The starting design was a 63-residue minibinder whose two helices lay against a largely helical surface of its target, cytochrome b-c1 complex subunit 7 from Oomycota.

Target sequence: MVLGQIAKLYQKSVAKQLRQLGLRYDDALVETAEVQRAVHWLNRDQSLARTRRLSRAADLSFKRAYLPEEIQNIQEPFNFYLQDKVAEATELADERNKLTKW

Starting design: SEEELLKILKEMIKENKKRLKELMKKFRKEGLSREEVIKALRELIQMMINNLEAFEELEKNEQ

A model of the two together, with the target as the first chain:
Amino acid sequence: MVLGQIAKLYQKSVAKQLRQLGLRYDDALVETAEVQRAVHWLNRDQSLARTRRLSRAADLSFKRAYLPEEIQNIQEPFNFYLQDKVAEATELADERNKLTKW
Amino acid sequence: SEEELLKILKEMIKENKKRLKELMKKFRKEGLSREEVIKALRELIQMMINNLEAFEELEKNEQ
């Protein structure tokens, strides 16, 4: 119960920092082979948007600035746009390992 | 205790904010490339995400 409340408070803090730079959770995933494949599978609009979010975050960091509060509020830090693709890439890698292990 | 856990949480939040501000100062002062900046931001955010996942795992074990 208490740890659940603490985890939610920490989650809110992380979400705030992501919104300040216009980043999403999945923008920060460790680039394992599976994540790299998932990124490769993004459609053009998703891929371009991801690149623009990362570039904008870098520019903001250079300026020591954050997005205006109005813009922060419409960000979607927990839009997990890679999760299904990462799961699929992991399943294919597991399948390949079974075949090559033989 | 609950009070000590809340104190630890507040200190972690303050440290995350401090590290981001220090990183932003470093980017500007040292003239890092855009790609170096993006990599450093990912590493900082990944540390925060790892901490969140650790809290969620502890919550599961507490039931």
């Amino acid at each position: 119960m208490v740890l659940g409340q603490i985890a939610k408070l920490y989650q809110k803090s992380v979400a705030k920092q992501l919104r300040q730079l216009g980043l999403r959770y999945d923008d920060a995933l460790v680039e394992t082979a599976e994540v790299q494949r998932a990124v490769h599978w993004l459609n053009r609009d998703q891929s371009l948007a991801r690149t623009r979010r990362l570039s904008r975050a870098a520019d903001l960091s250079f300026k020591r600035a954050y997005l205006p509060e109005e813009i922060q509020n419409i960000q979607e830090p927990f839009n997990f746009y890679l999760q299904d693709k990462v799961a699929e890439a992991t399943e294919l890698a597991d399948e390949r390992n079974k075949l090559t292990k033989w | 205790s609950e009070e000590e856990l809340l104190k630890i949480l507040k200190e972690m939040i303050k440290e995350n904010k401090k590290r981001l501000k220090e990183l932003m100062k470093k980017f500007r002062k040292e003239g890092l490339s855009r790609e170096e900046v993006i990599k450093a931001l990912r590493e900082l955010i990944q540390m925060m995400i790892n901490n969140l996942e650790a809290f969620e795992e502890l919550e599961k074990n507490e039931q």

Both ends of the binder met the target's N-terminal helix, around Ile6 and Tyr10. The middle of binder helix 2 crossed target Tyr25 and Ala28, while residues near the turn between the helices faced the target stretch from Leu54 to Tyr66. All structures and outcomes described here were computed, not measured.

## Round 1: V37I

V37I ranked far better than the starting design and became the incumbent. Like the valine before it, binder Ile37 in helix 2 rested against target Ala58 and Phe62, although binder Phe27 lost touch with Phe62. The extra carbon probably filled this hydrophobic spot more snugly.

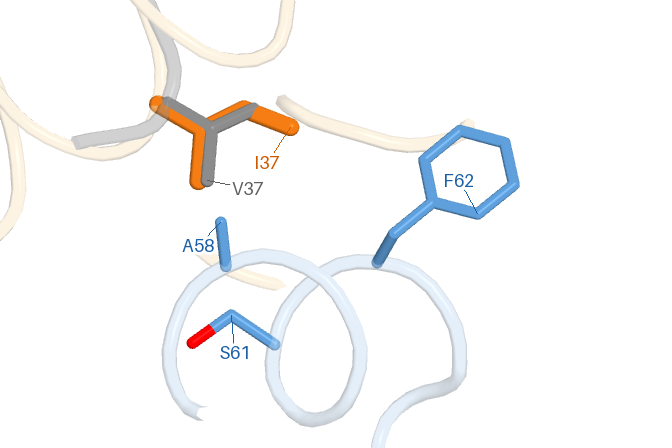
V37I, with the old side chain in gray, the new one in orange, and target Ala58, Ser61 and Phe62 in blue. The close-ups each come from a single predicted structure, whose polar contacts are dashed; the text goes by what most predictions agree on, which may be fewer bonds.

## Round 2: E2W

E2W was strongly disfavored by the calculation. In the incumbent, Glu2 had no consistent partner, whereas tryptophan reached target Val2 and Ile6. Farther away, binder Leu20 lost target Leu21 and binder Ile38 lost target Ala58, suggesting that a bulky ring at the tip disturbed the fit elsewhere.

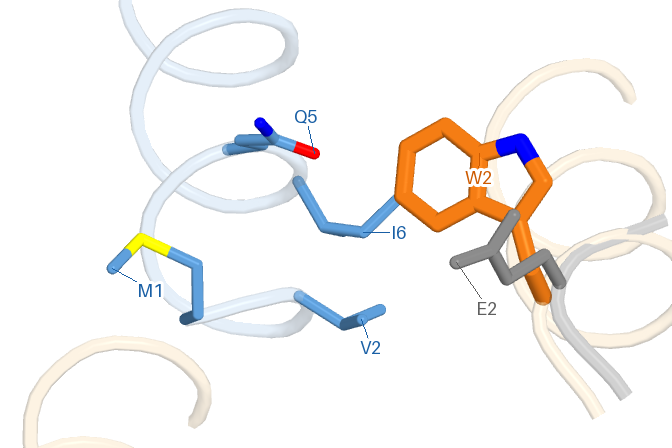
E2W beside target Met1, Val2, Gln5 and Ile6.

## Round 3: M12V, L41V, E59Y

Together, M12V, L41V and E59Y ranked far worse. Binder Met12 had touched target Tyr10, Leu41 had met target Ala57 and Ser61, and Glu59 had met target Gly4. The variant could not be placed reliably. Shortening two hydrophobic side chains may have left gaps, but no single change could be blamed.

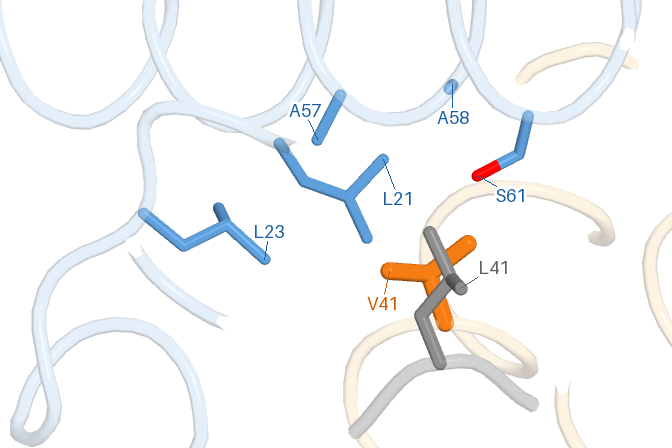
L41V among target Leu21, Leu23, Ala57, Ala58 and Ser61.

## Round 4: M48F

M48F ranked about level with the incumbent and was not kept. Phenylalanine retained methionine's contacts with target Val14 and Gln17 and added a backbone hydrogen bond to target Tyr10, while binder Ile38 lost target Ala58. The site seemed to accept a ring without rewarding it.

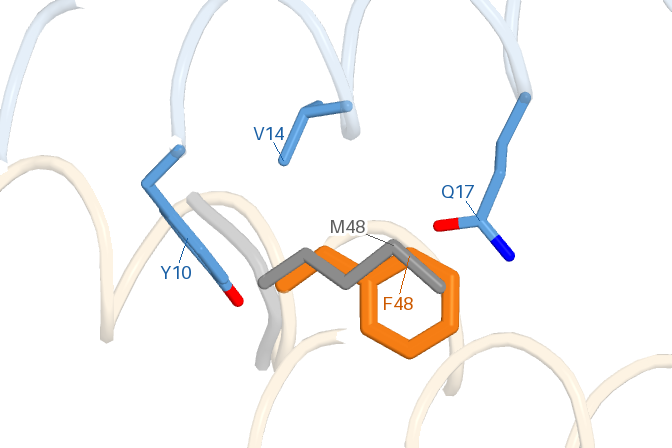
M48F with target Tyr10, Val14 and Gln17.

## Round 5: K25E, E59L

The calculation disfavored the pair K25E and E59L. Binder Glu25 formed a salt bridge with target Arg64, which lysine had simply leaned on. Binder Leu59 reached target Leu3 and Ala7 in addition to Gly4. Binder Leu20 lost target Leu21, but the local contacts looked attractive and did not explain the decline.

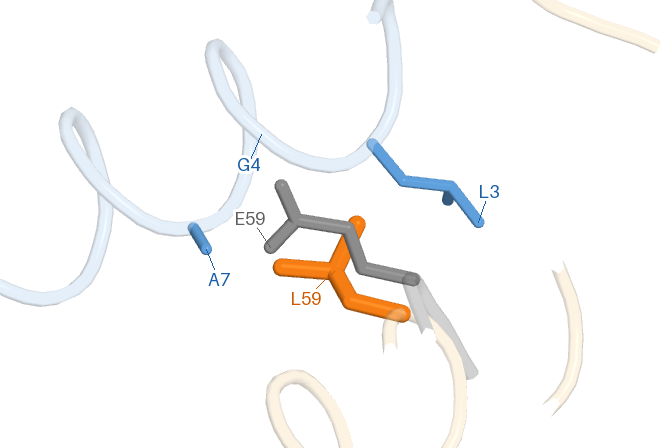
E59L near target Leu3, Gly4 and Ala7.

## Round 6: F55D

F55D ranked far worse. Binder Phe55, late in helix 2, had covered target Ile6, Ala7 and Tyr10, and with aspartate there the prediction found no dependable arrangement. Burying a short, charged side chain against this nonpolar patch was probably too costly.

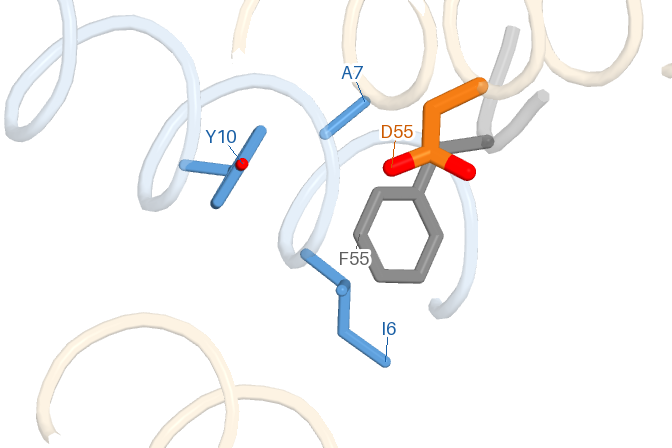
F55D facing target Ile6, Ala7 and Tyr10.

## Round 7: L5M, L6K, L20F

L5M, L6K and L20F, all in helix 1, were heavily disfavored as a set. Binder Leu5 had contacted target Ile6, Leu20 had contacted target Leu21 and Tyr66, and Leu6 had lacked a stable partner. The new complex was too uncertain to reveal which change was at fault.

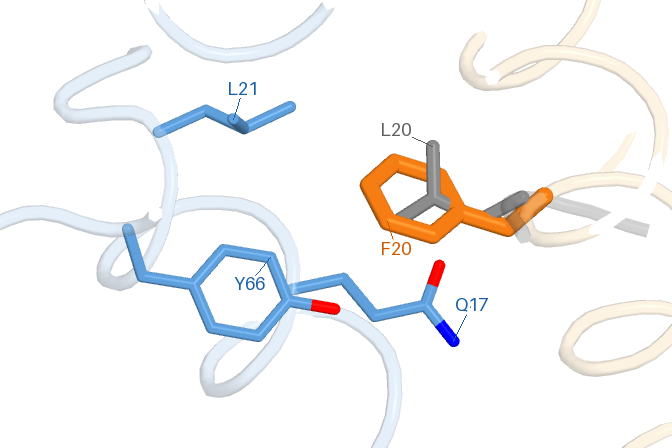
L20F alongside target Gln17, Leu21 and Tyr66.

## Round 8: K17E, R42L

K17E with R42L ranked better, and both were carried forward. Binder position 17 only grazed target Gln17 before, and target Lys16 and Gln17 afterward. Binder Leu42 kept arginine's contacts with target Ala28 and Leu54. It gave up a hydrogen bond to the target's Asp27 backbone and a salt bridge with its Glu31, but also removed a positive charge near its Arg50.

Binder Ile13 and Gln46 gained contact with target Tyr10 and Ala28, respectively. Less repulsion from the target's basic residues may have helped, through either change.

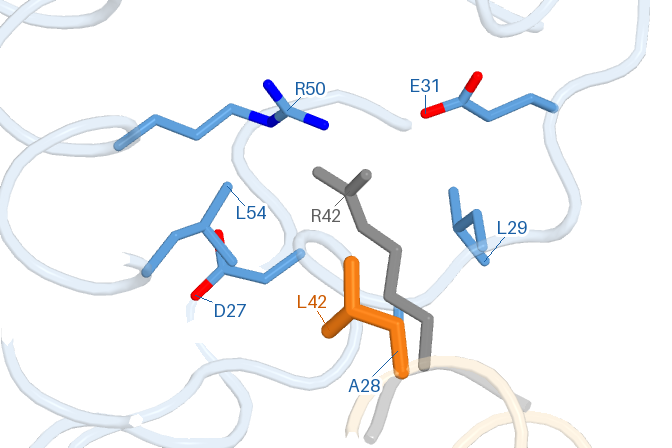
R42L amid target Asp27, Ala28, Glu31, Arg50 and Leu54.

## Round 9: R28L, I49K, E53K

Combining R28L, I49K and E53K gave a far worse ranking. Binder Arg28 had sat near the like charge of target Arg64, Ile49 had lain against target Tyr25 and Ala28, and Glu53 had hydrogen-bonded to that tyrosine. No trustworthy placement emerged. Putting a charge at hydrophobic position 49 was one plausible cause.

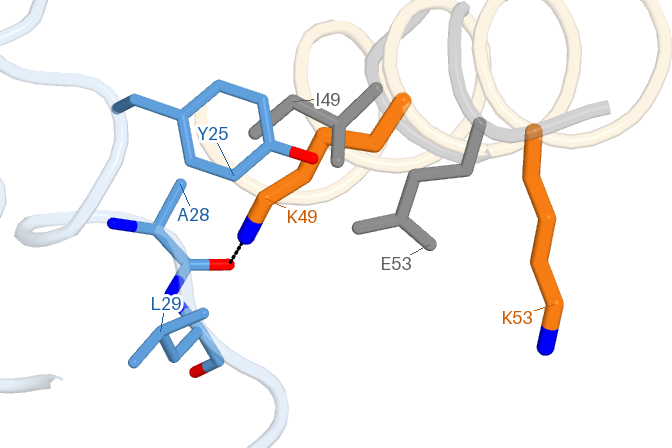
I49K and E53K by target Tyr25, Ala28 and Leu29.

## Round 10: N51Q, L52A

N51Q plus L52A was strongly disfavored. Binder Gln51 preserved asparagine's hydrogen bond to target Tyr10, but Ala52 touched only that tyrosine, where leucine had also reached target Gln11. Binder Leu41 shifted from target Ser61 to Leu21. Lost bulk at position 52 may have mattered, though it was not tested alone.

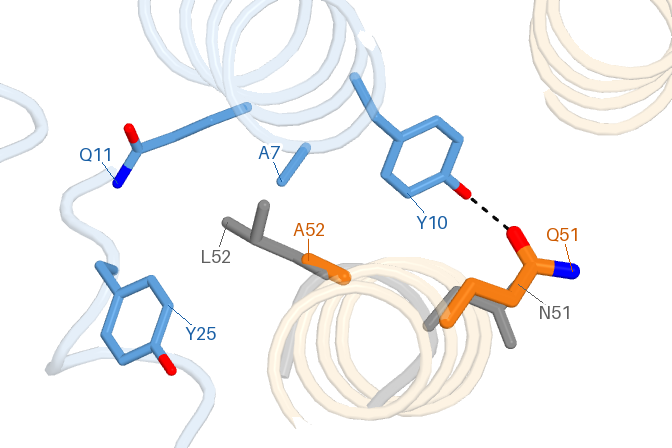
L52A and N51Q with target Ala7, Tyr10, Gln11 and Tyr25.

## Round 11: L42R, F55L

L42R and F55L left the ranking essentially unchanged, so the incumbent stayed. Binder Arg42 recovered its bonds to target Asp27 and Glu31, along with its closeness to target Arg50, but lost target Leu54. Binder Leu55 covered target Ile6, Ala7 and Tyr10 as phenylalanine had, suggesting that this patch needed a hydrophobic partner but not necessarily a ring.

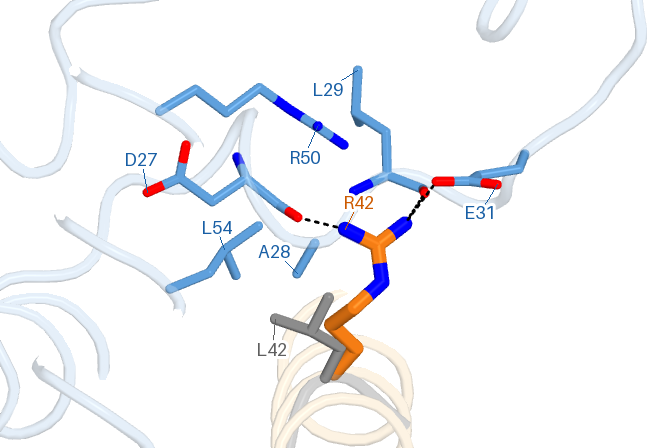
L42R amid target Asp27, Ala28, Glu31, Arg50 and Leu54.

## Round 12: M12N

With M12N, the design ranked far worse. Binder Met12 had lain against target Tyr10, which asparagine scarcely reached. A shorter, polar side chain probably left the ring poorly covered, and renewed contact between binder Phe27 and target Phe62 did not compensate.

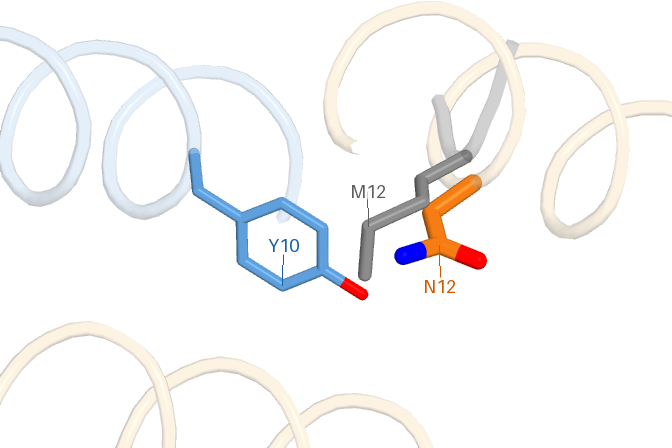
M12N next to target Tyr10.

## Round 13: L6F, M24Q, F55L

L6F, M24Q and F55L were favored by the calculation, and all three entered the incumbent. Binder Phe6 settled against target Ile6, which leucine had only brushed. Binder Gln24 kept methionine's contacts with target Ser61 and Arg64, lost target Tyr66 and added a hydrogen bond to the serine. Binder Leu55 again matched phenylalanine's contacts. The gain could have come from the new packing, the hydrogen bond or the combination.

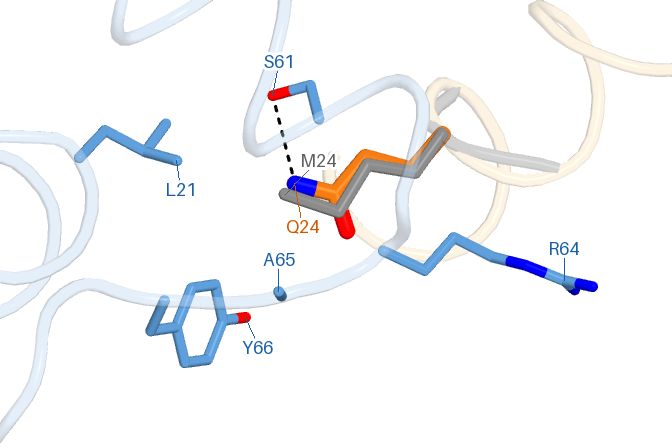
M24Q among target Leu21, Ser61, Arg64 and Tyr66.

## Round 14: N16I

The calculation strongly disfavored N16I. Binder Asn16 had hydrogen-bonded to target Tyr10, whereas isoleucine could only rest against it. Binder Ile13 gained contact with that tyrosine, and binder Leu20 lost target Leu21. The tyrosine's hydroxyl probably needed a polar partner here.

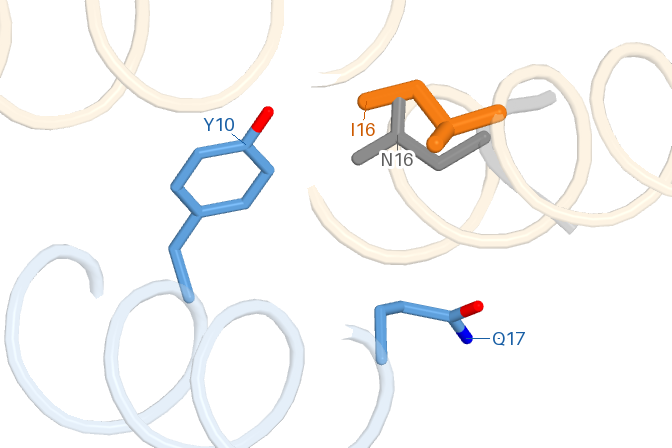
N16I beside target Tyr10 and Gln17.

## Round 15: R34K, E53K

R34K with E53K ranked about the same and was not adopted. Like arginine, binder Lys34 formed a salt bridge with target Asp59 and a hydrogen bond with target Ser55. Binder Lys53 lost glutamate's hydrogen bond to target Tyr25. That bond appeared dispensable, making E53K a less likely sole cause of the result in round 9.

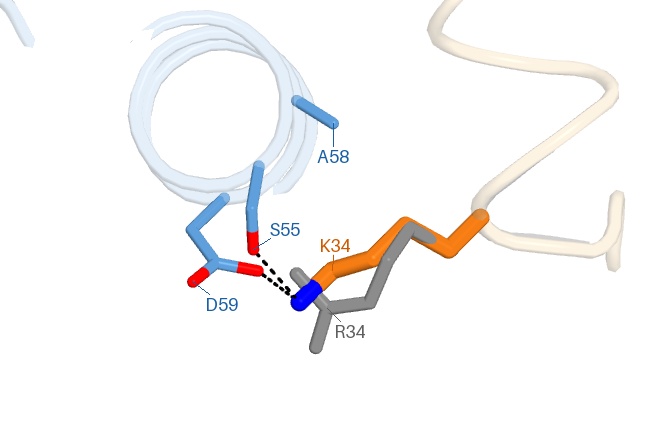
R34K with target Ser55, Ala58 and Asp59.

## Round 16: Q24L, E53D

Q24L and E53D together ranked far worse. Binder Leu24 still touched target Ser61 and Arg64 but could not hydrogen-bond to the serine, while binder Asp53 retained the bond to target Tyr25. Binder Leu20 and Arg28 lost target Leu21 and Phe62, respectively. The missing bond at position 24 was a possible contributor.

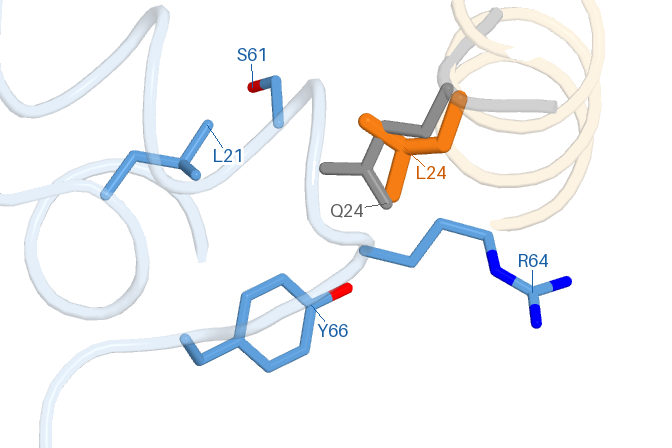
Q24L near target Leu21, Ser61, Arg64 and Tyr66.

## Round 17: E2N, Q24F, R34M

The set E2N, Q24F and R34M was heavily disfavored. Binder position 2 stayed against target Val2. Binder Phe24 gained target Tyr66 but forfeited the hydrogen bond to target Ser61, and binder Met34 traded arginine's bonds with target Ser55 and Asp59 for contact with Ala58. Nonpolar contact apparently could not replace these polar links.

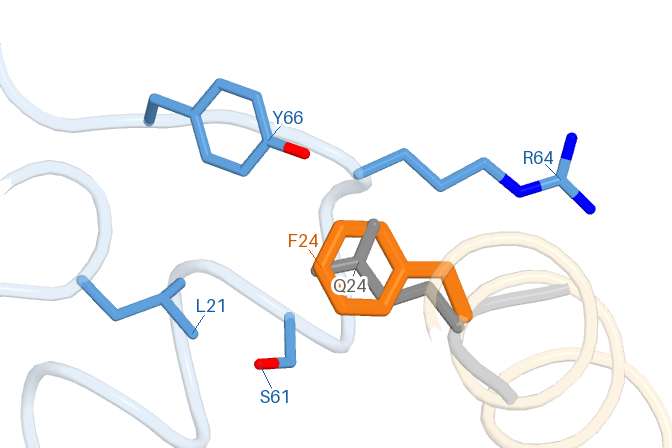
Q24F near target Leu21, Ser61, Arg64 and Tyr66.

## Round 18: R28K

R28K made little difference to the ranking, and arginine was retained. Both side chains leaned on target Phe62. Lysine avoided the close approach to positively charged target Arg64, but binder Gln24 lost contact with that residue, so small effects may have cancelled.

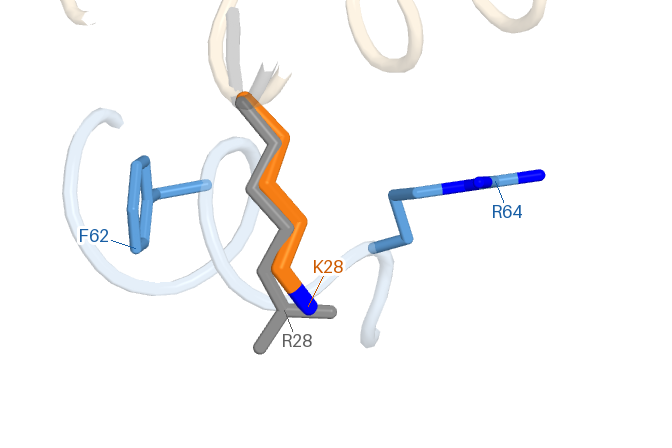
R28K by target Phe62 and Arg64.

## Round 19: K25G, F27W, I45L

K25G, F27W and I45L ranked far worse as a group. Binder Gly25 all but lost lysine's contact with target Arg64, position 27 switched from target Ser61 to Phe62, and Leu45 kept target Leu18 and Ala28. Binder Gln24 also lost its hydrogen bond to target Ser61. That loss, or glycine's tendency to destabilize helices, may have contributed.

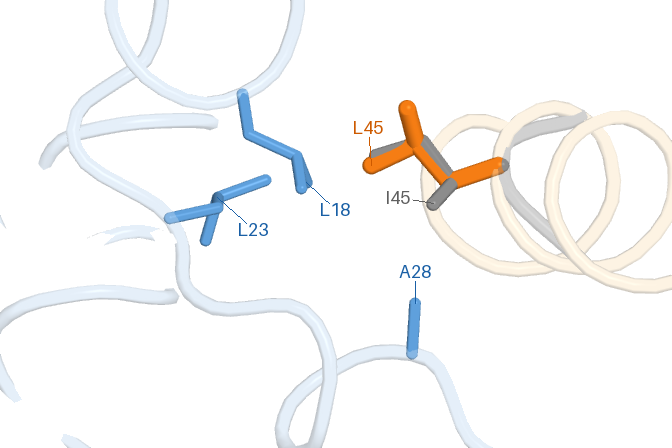
I45L among target Leu18, Leu23 and Ala28.

## The final design

The best design was the incumbent from round 13, which carried L6F, K17E, M24Q, V37I, R42L and F55L. It ranked far better than the start, and its interface was predicted with confidence.

Final design: SEEELFKILKEMIKENEKRLKELQKKFRKEGLSREEIIKALLELIQMMINNLEALEELEKNEQ

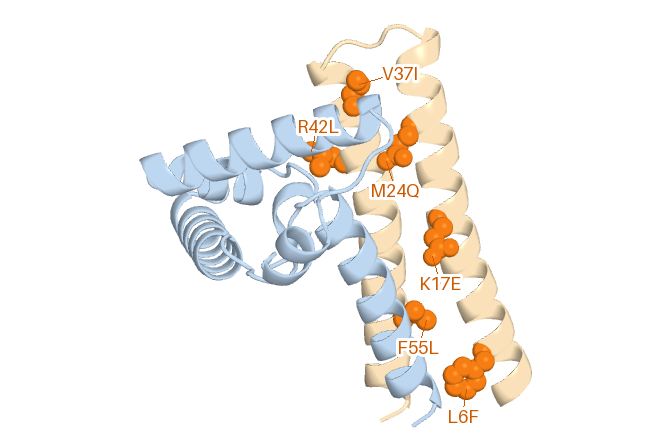
The whole final complex, with the target in pale blue, the binder in pale orange and side chains that differ from the start as orange spheres.

## What this target wanted

Around target Ile6 and Tyr10, the predictions favored hydrophobic cover with a polar partner for the tyrosine. On the binder, that meant methionine at 12, leucine or phenylalanine at 55 and asparagine at 16, with less direct support for Phe6 and Leu52. Against target Ala58 and Phe62, they strongly favored isoleucine over valine at binder position 37.

Combined changes suggested further preferences in the binder: glutamine at 24 for target Ser61, arginine or lysine at 34 for target Asp59, and sizable hydrophobic residues at 41 and 49. Binder positions 28, 42, 48 and 53 appeared to allow some variation.

The predictions disfavored tryptophan at binder position 2, short polar or charged replacements at 12 and 55, and a nonpolar replacement at 16. Added contacts alone were a poor guide, since several variants gained them locally, lost others elsewhere and ranked worse.